# Antibody Fv edits against a Morganellaceae fimbrial protein

The target is a fimbrial protein from Morganellaceae, possibly a single domain of it.

Target sequence: MRLTFTGTADSTDITSLYKNNGTATNIAIQLQSGDGATPLGNSKVLTIPTNGQPLVSIPLRTRAFSSLGNGTSGTLSANITATITYL

Starting antibody Fv: VH: QVQLVQSGPEVKKPGASVKVSCKASGYTITDHVLSWVRQAPGQGLEWLGWIDPEYGITNYAQKFQGRVTMTTDTSTSTASMELRSLRSDDTAVYYCARIPTYDDDDDYDEDSDGNAPWGQGTLVTVSS VL: DIQMTQSPVSLSASVGDRVTITCRASQSEVSDVNWYQQKPGRAPKLLIYYTSNLATGGPSRFSGRGSETEFSLTISSLQPEDFATYYCQQSYAGLHTFGQGTKLEIK

Predicted starting complex, target first:
Amino acid sequence: MRLTFTGTADSTDITSLYKNNGTATNIAIQLQSGDGATPLGNSKVLTIPTNGQPLVSIPLRTRAFSSLGNGTSGTLSANITATITYL
Amino acid sequence: QVQLVQSGPEVKKPGASVKVSCKASGYTITDHVLSWVRQAPGQGLEWLGWIDPEYGITNYAQKFQGRVTMTTDTSTSTASMELRSLRSDDTAVYYCARIPTYDDDDDYDEDSDGNAPWGQGTLVTVSS
Amino acid sequence: DIQMTQSPVSLSASVGDRVTITCRASQSEVSDVNWYQQKPGRAPKLLIYYTSNLATGGPSRFSGRGSETEFSLTISSLQPEDFATYYCQQSYAGLHTFGQGTKLEIK
Repeated sequence: MRLTFTGTADSTDITSLYKNNGTATNIAIQLQSGDGATPLGNSKVLTIPTNGQPLVSIPLRTRAFSSLGNGTSGTLSANITATITYL
Repeated sequence: QVQLVQSGPEVKKPGASVKVSCKASGYTITDHVLSWVRQAPGQGLEWLGWIDPEYGITNYAQKFQGRVTMTTDTSTSTASMELRSLRSDDTAVYYCARIPTYDDDDDYDEDSDGNAPWGQGTLVTVSS
Repeated sequence: DIQMTQSPVSLSASVGDRVTITCRASQSEVSDVNWYQQKPGRAPKLLIYYTSNLATGGPSRFSGRGSETEFSLTISSLQPEDFATYYCQQSYAGLHTFGQGTKLEIK
């Protein structure tokens, strides 16, 4: 099974951060693996062996992140697409 | 001073269950994912799973799926791991540990994720 | 299922030596590796996270590098307190695997 993540990258870290379309400034949105250890930025691809399992669970988490500091209060919004391809 | 303090040693018979607890201090338990890892005598490290205490989301190693349950009680800052249907080859030291992750403080230096402590370990002995 | 194979399994070296321990992943989609030090009778301790970052309070003689399938931990000048077993660990897609360990003995 293959997962491809896509969305609008944030210019402060195009490999790990998504641009905030909300009102908060100097803040981006980070998608991560459920353990928080792996950033899942724009164009990230995960290849996960299914080993014949009928159900595969991939927990995810999100956080707000300010690479340059001085994030302002406001809303957060990003659209991230996970495309699933069975091999 | 971040600390993870685990419950004391356990002796169990085959077929029983064991519950190991891990009390967090010096940080808010819901801020970090906790991992459970075991080490059989003279052997390497084996991952059992992790829990996100904020949402109760878990991920278990396939080997333990169906035998392990991980929970948290945020009111006591305590995580627990229960292993059921014990066998003699489950004899091991069981550890809780914080997983190294990005800092969730959006106003602070994210490079500080280098503090990921381990509990002291809990010996579980399974013998007839 | 990602396997992590460490090399060497054990090693003896002298104080002041440069030591390198390697960890090989079974697939190239492992992006980062953590390194842990464990002394006898003690819990493991984080040394290196995300391949190359030194853990808080860790000695600067430890460094990590690598990408894809090949990762290494280097001790630039071995000290007597570095006697321990070292483990690499990967967390691809939230699934964790440890290497089998490398026991470092100091002469």

Numbering runs sequentially along each chain, with no antibody scheme applied. The site spans the target loop around D35, the strand around L46 and T47, and a patch from P59 to R63. At the start, heavy V33, heavy W50 and light H96 meet target D35, and heavy D52 forms a salt bridge with target R61. Light E29, Y92 and A93 line the strand.

All structures and outcomes here come from computation rather than experiment. Each candidate is built on and compared with the parent, the best design so far.

## Candidate 1: heavy D107S

Swap in heavy D107S and the Fv is predicted to bind much like the parent. Neither aspartate nor serine at this CDR-H3 position holds a steady target contact, so the charge appears dispensable. The edit is not kept.

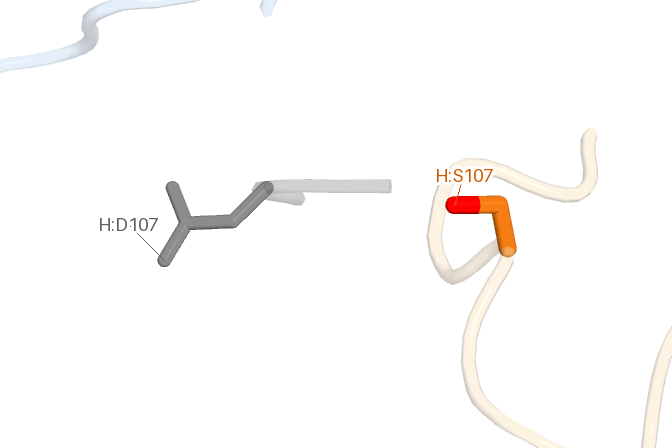
Heavy D107S, with the old binder laid onto the new pose: the old side chain is gray and the new one orange, while target residues, blue in close-ups, are too distant to appear. The close-ups each come from a single predicted structure, whose polar contacts are dashed; only those that persist from model to model count as bonds in the text.

## Candidate 2: heavy I99V

The computed verdict on heavy I99V is destabilizing for binding. The CDR-H3 isoleucine only grazes target D35, yet with valine, one carbon smaller, the complex cannot be placed reliably. So slight a contact does not explain the loss. The parent stays.

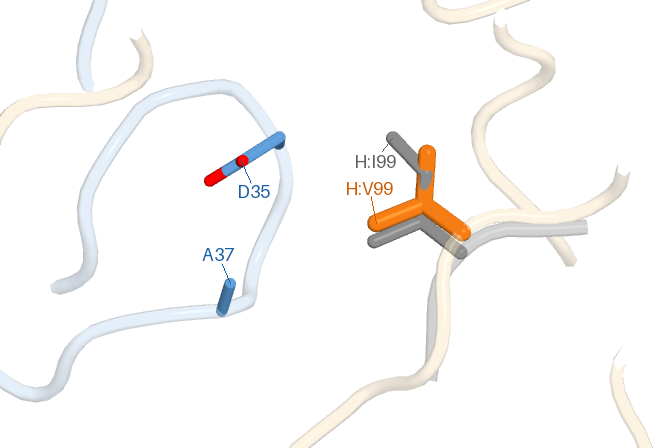
Heavy I99V beside target D35 and A37.

## Candidate 3: heavy D107N and light Y92W

Following heavy D107N and light Y92W, the Fv is expected to bind about as tightly as the parent. Heavy 107 still has no lasting contact. In CDR-L3, tyrosine rests on target L46 and hydrogen-bonds to the T47 backbone, whereas tryptophan lies against target T47 and P49. This may be an even trade, and neither edit is kept.

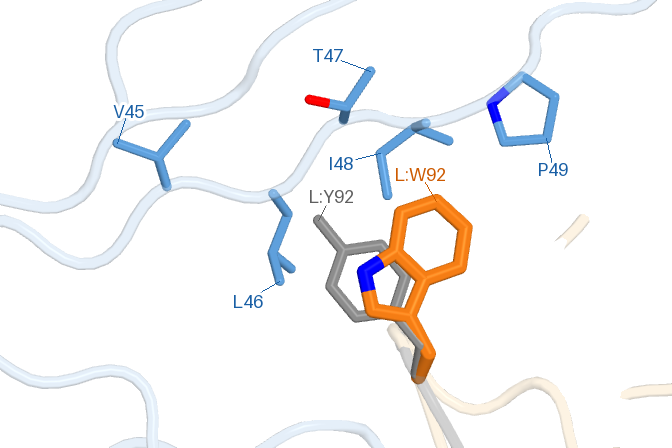
Light Y92W along target V45 to P49.

## Candidate 4: light L95W

If light L95W goes ahead, the parent is predicted to be outperformed. The CDR-L3 leucine has no stable contact, but the larger tryptophan reaches target I48, plausibly burying more hydrophobic surface. Elsewhere, light S91 gains a hydrogen bond to target D35 and light E29 loses one to target T47. This candidate becomes the parent.

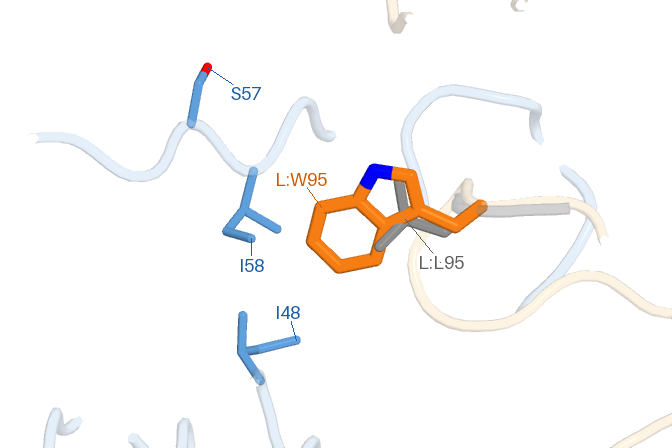
Light L95W with target I48, S57 and I58.

## Candidate 5: light S91M

In the modelled complex, light S91M is roughly affinity-neutral. This CDR-L3 position exchanges serine's hydrogen bond to target D35 for methionine's packing against target A37. Light E29 recovers its bond to target T47, while the heavy Y102 backbone loses one to target R63. Gains and losses seem to cancel, and serine stays.

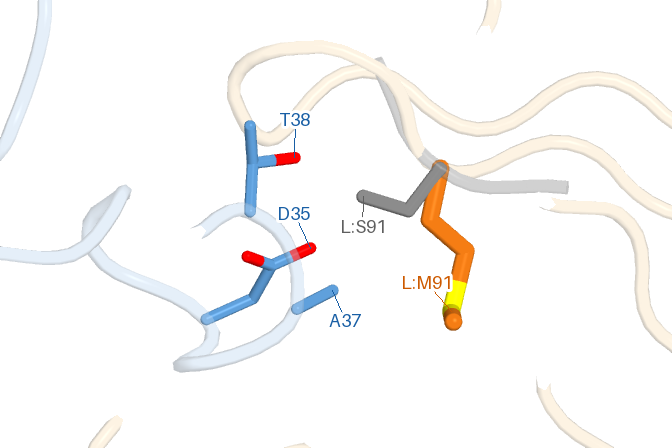
Light S91M with target D35, A37 and T38.

## Candidate 6: light Y92N and light A93N

Given light Y92N and A93N, binding is expected to improve. Light 92 gives up its contacts with target L46 and T47, and instead hydrogen-bonds to target K44 and, through its own backbone, to target T38. Light N93 retains alanine's contact with target L46 and takes over the bond to the T47 backbone.

Heavy Q62, heavy I99 and light E29 gain packing, while heavy Y102 and light S91 each lose a hydrogen bond. The two small amides may help CDR-L3 bridge loop and strand, though neither can be credited alone. Both are carried forward.

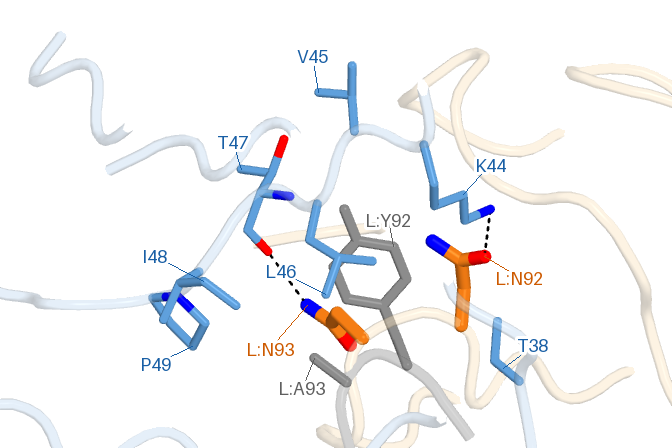
Light Y92N and A93N with target T38 and K44 to P49.

## Candidate 7: heavy P100A

Swap in heavy P100A and the Fv ends up a far weaker predicted binder. The proline only brushes target A37, but the alanine variant has no dependable bound position. Proline restricts the backbone, so its role may be to shape CDR-H3. The parent is retained.

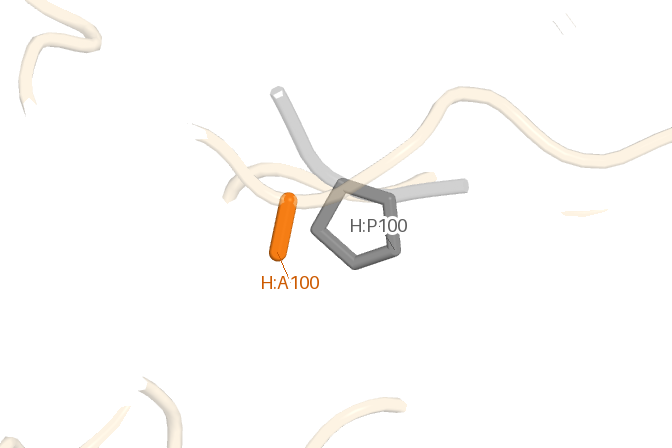
Heavy P100A, with no target residue near enough to draw.

## Candidate 8: heavy P100L and heavy D109Y

For heavy P100L with D109Y, the predicted verdict is destabilizing for binding. Within CDR-H3, leucine skims target A37 as proline does, and position 109 has no steady contact either way. Light Y50 loses its packing on target A37, and light N92 its backbone bond to target T38. A shaping role for proline would fit, but the two edits cannot be separated. Both are dropped.

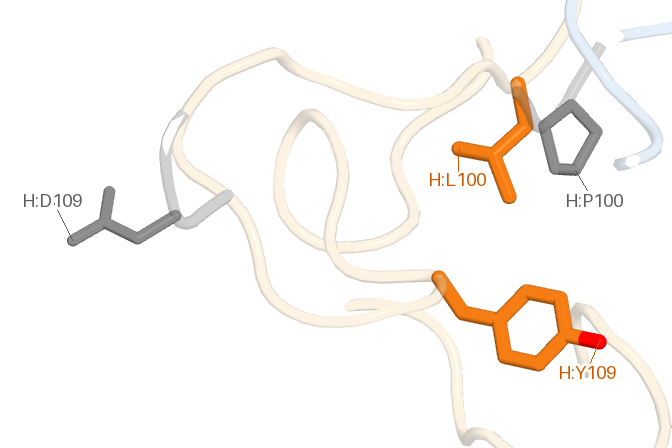
Heavy P100L and D109Y, with the old binder laid onto the new pose and no target residue in range.

## Candidate 9: light S91H

Following light S91H, the Fv is predicted to bind less tightly. Histidine keeps serine's backbone bond to target T38, adds another hydrogen bond there and touches target A37. However, heavy I99 and T101 lose their packing on target D35 and G36, respectively. The rigid ring may gain its contacts at the expense of CDR-H3. The edit is set aside.

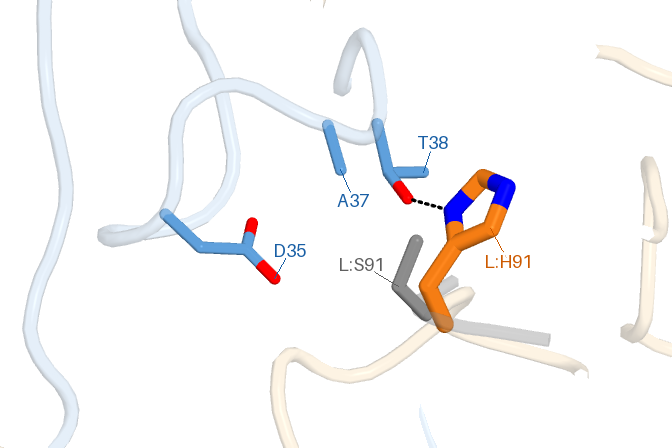
Light S91H with target D35, A37 and T38.

## Candidate 10: heavy Y108R

If heavy Y108R goes ahead, the parent is about matched in predicted binding. The CDR-H3 tyrosine makes only glancing contact with target F65, and arginine finds no consistent partner, suggesting a peripheral position. The parent is unchanged.

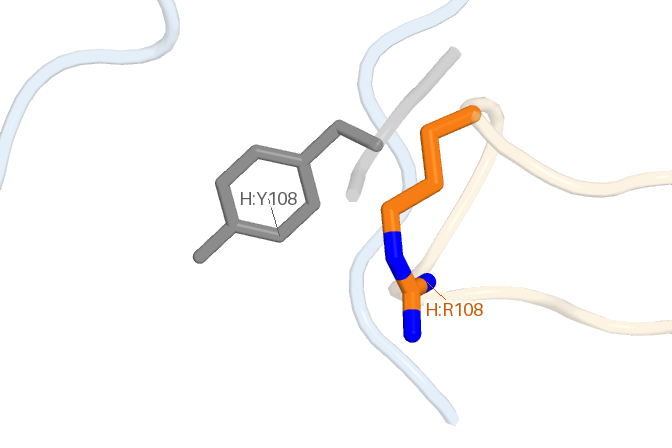
Heavy Y108R, with the old binder laid onto the new pose and no target residue close enough to show.

## Candidate 11: light W95E

In the modelled complex, light W95E sharply reduces affinity. Tryptophan covers target I48 and P49, while glutamate scarcely reaches P49. Heavy Q62 gains a hydrogen bond to target N51, but heavy I99, light E29 and light N92 each lose a contact. As with leucine, the comparison suggests that this nonpolar patch prefers a large aromatic. Tryptophan stays.

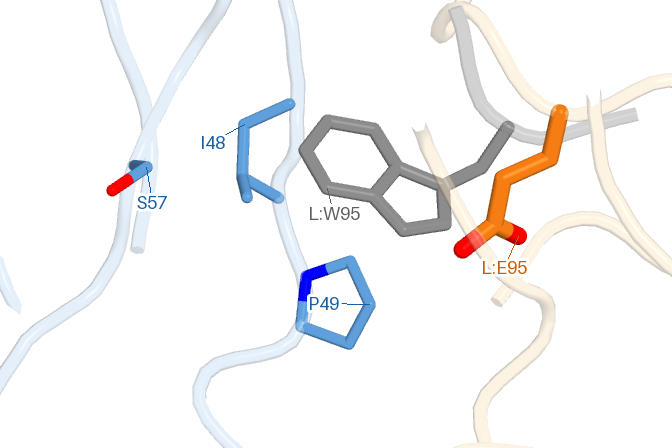
Light W95E with target I48, P49 and S57.

## Candidate 12: heavy Y102S

Given heavy Y102S, binding is expected to be greatly diminished. The CDR-H3 tyrosine lies against target A37 and P39 and shares a backbone-to-backbone hydrogen bond with target G36. With serine, no reliable arrangement of the complex emerges. The ring may support the shape or seating of CDR-H3, and it is retained.

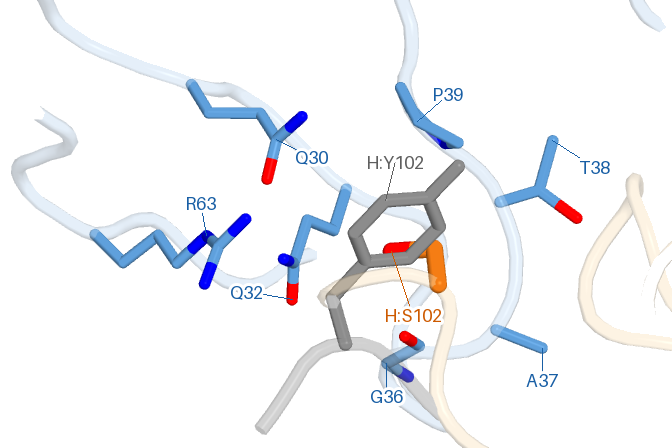
Heavy Y102S laid onto the parent's pose, with target residues including G36, A37, P39 and R63.

## Candidate 13: light S91M

Swap light S91M into the present parent and the Fv ends up a stronger predicted binder. Methionine preserves the backbone bond to target T38 and adds packing on target A37. Heavy T101 and Y102 lose their contacts with target G36, and heavy Y102 also leaves target P39.

The same edit is neutral in candidate 5, before light N92 and N93 arrive. There it costs serine's bond to target D35; here that bond is already gone, which may make the packing a net gain. Methionine's flexibility may also suit the space better than histidine's ring. The edit is carried forward.

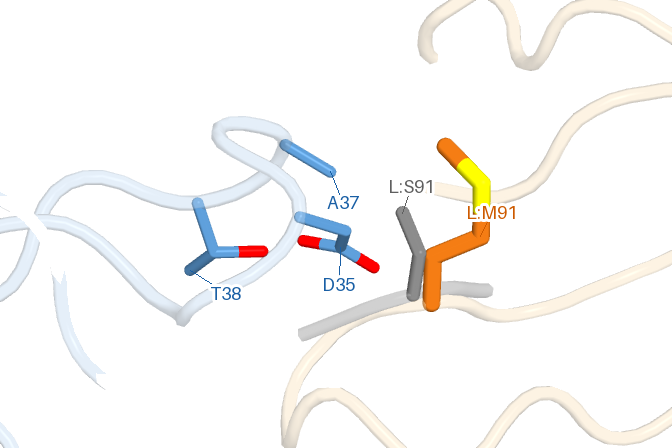
Light S91M beside target D35, A37 and T38.

## Candidate 14: light N92D

The computed verdict on light N92D is destabilizing for binding. Aspartate keeps the backbone bond to target T38 and turns the hydrogen bond with target K44 into a salt bridge. Light E29, however, loses its packing on target L46 and T47 and its bond to the T47 backbone, while picking up target V45. Heavy Y102 and light Q27 also gain packing. The added negative charge may displace light E29, costing more than these contacts return. Asparagine stays.

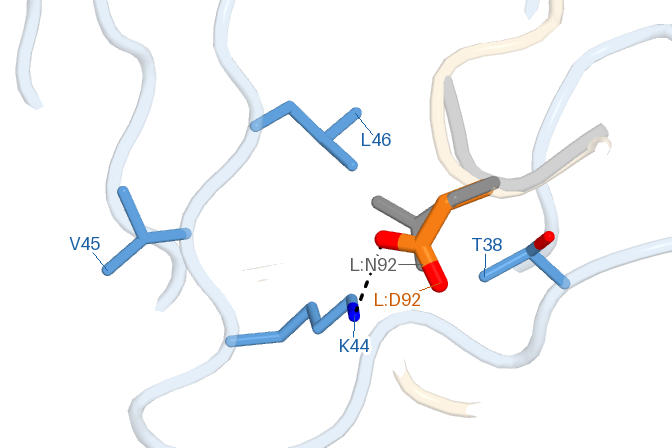
Light N92D with target T38, K44, V45 and L46.

## Candidate 15: heavy N59W

Following heavy N59W, the Fv is predicted to bind far less tightly. The CDR-H2 asparagine touches target P59, whereas tryptophan spreads across target S57, I58 and P59. Heavy Q62 switches its hydrogen bond from the target P49 backbone to N51, and light E29 loses target L46 and its bond to the T47 backbone. The extra bulk may shift the whole Fv. The edit is dropped.

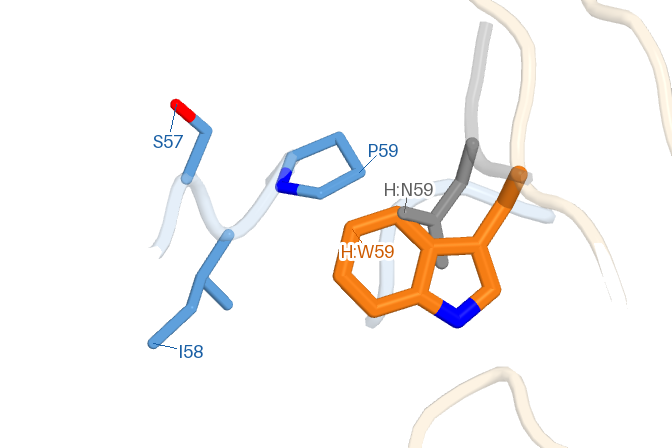
Heavy N59W with target S57, I58 and P59.

## Candidate 16: light D32Y

If light D32Y goes ahead, the parent is expected to be outperformed as a binder. The CDR-L1 aspartate has no steady contact, while tyrosine both packs against and hydrogen-bonds to target T38. A ring with a hydroxyl plausibly suits threonine's partly polar surface. Heavy T101 also gains contact with target A37, and light E29 with target V45. The edit is kept.

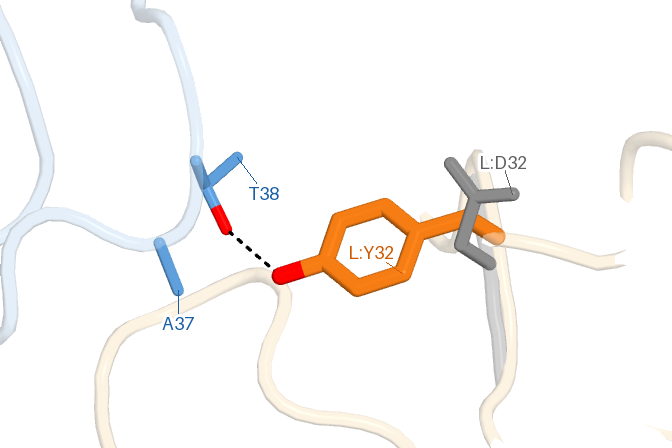
Light D32Y with target A37 and T38.

## The resulting design

The best design carries light D32Y, S91M, Y92N, A93N and L95W, with the heavy chain unchanged. It is predicted to bind far better than the start, and its interface is modelled with confidence.

Final sequences: VH: QVQLVQSGPEVKKPGASVKVSCKASGYTITDHVLSWVRQAPGQGLEWLGWIDPEYGITNYAQKFQGRVTMTTDTSTSTASMELRSLRSDDTAVYYCARIPTYDDDDDYDEDSDGNAPWGQGTLVTVSS VL: DIQMTQSPVSLSASVGDRVTITCRASQSEVSYVNWYQQKPGRAPKLLIYYTSNLATGGPSRFSGRGSETEFSLTISSLQPEDFATYYCQQMNNGWHTFGQGTKLEIK

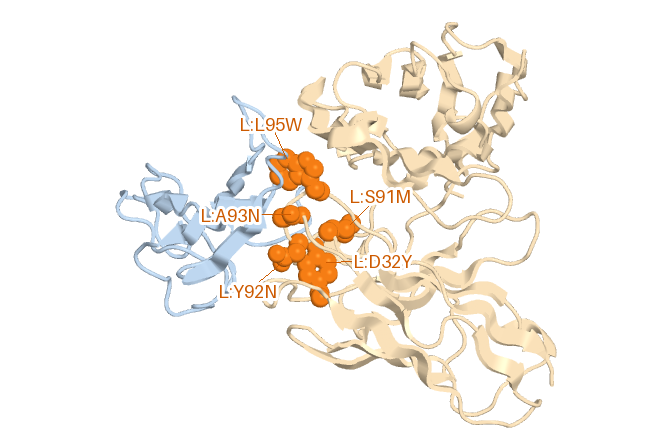
The final complex, with the target pale blue, the binder pale orange and side chains that differ from the start as orange spheres.

## What this target wants from a binder

The predictions favor a large aromatic at light 95, over target I48, P49 and I58. At target A37 and T38 they favor tyrosine at light 32 and, once light 92 and 93 are asparagines, methionine at light 91. Those neutral amides join light E29 in hydrogen-bonding to the target strand from K44 to T47.

Several contacts are present at both start and finish but go untested: heavy V33, heavy W50 and light H96 around target D35, and heavy D52 with target R61. In CDR-H3, the predictions favor keeping heavy I99, P100 and Y102 even where direct contact is sparse, while heavy 107 and 108 appear tolerant.

They disfavor acidic residues at light 92 and 95, histidine at light 91 and tryptophan at heavy 59. An added local contact can come with larger losses elsewhere, so each edit is best judged across the whole predicted interface of its own parent.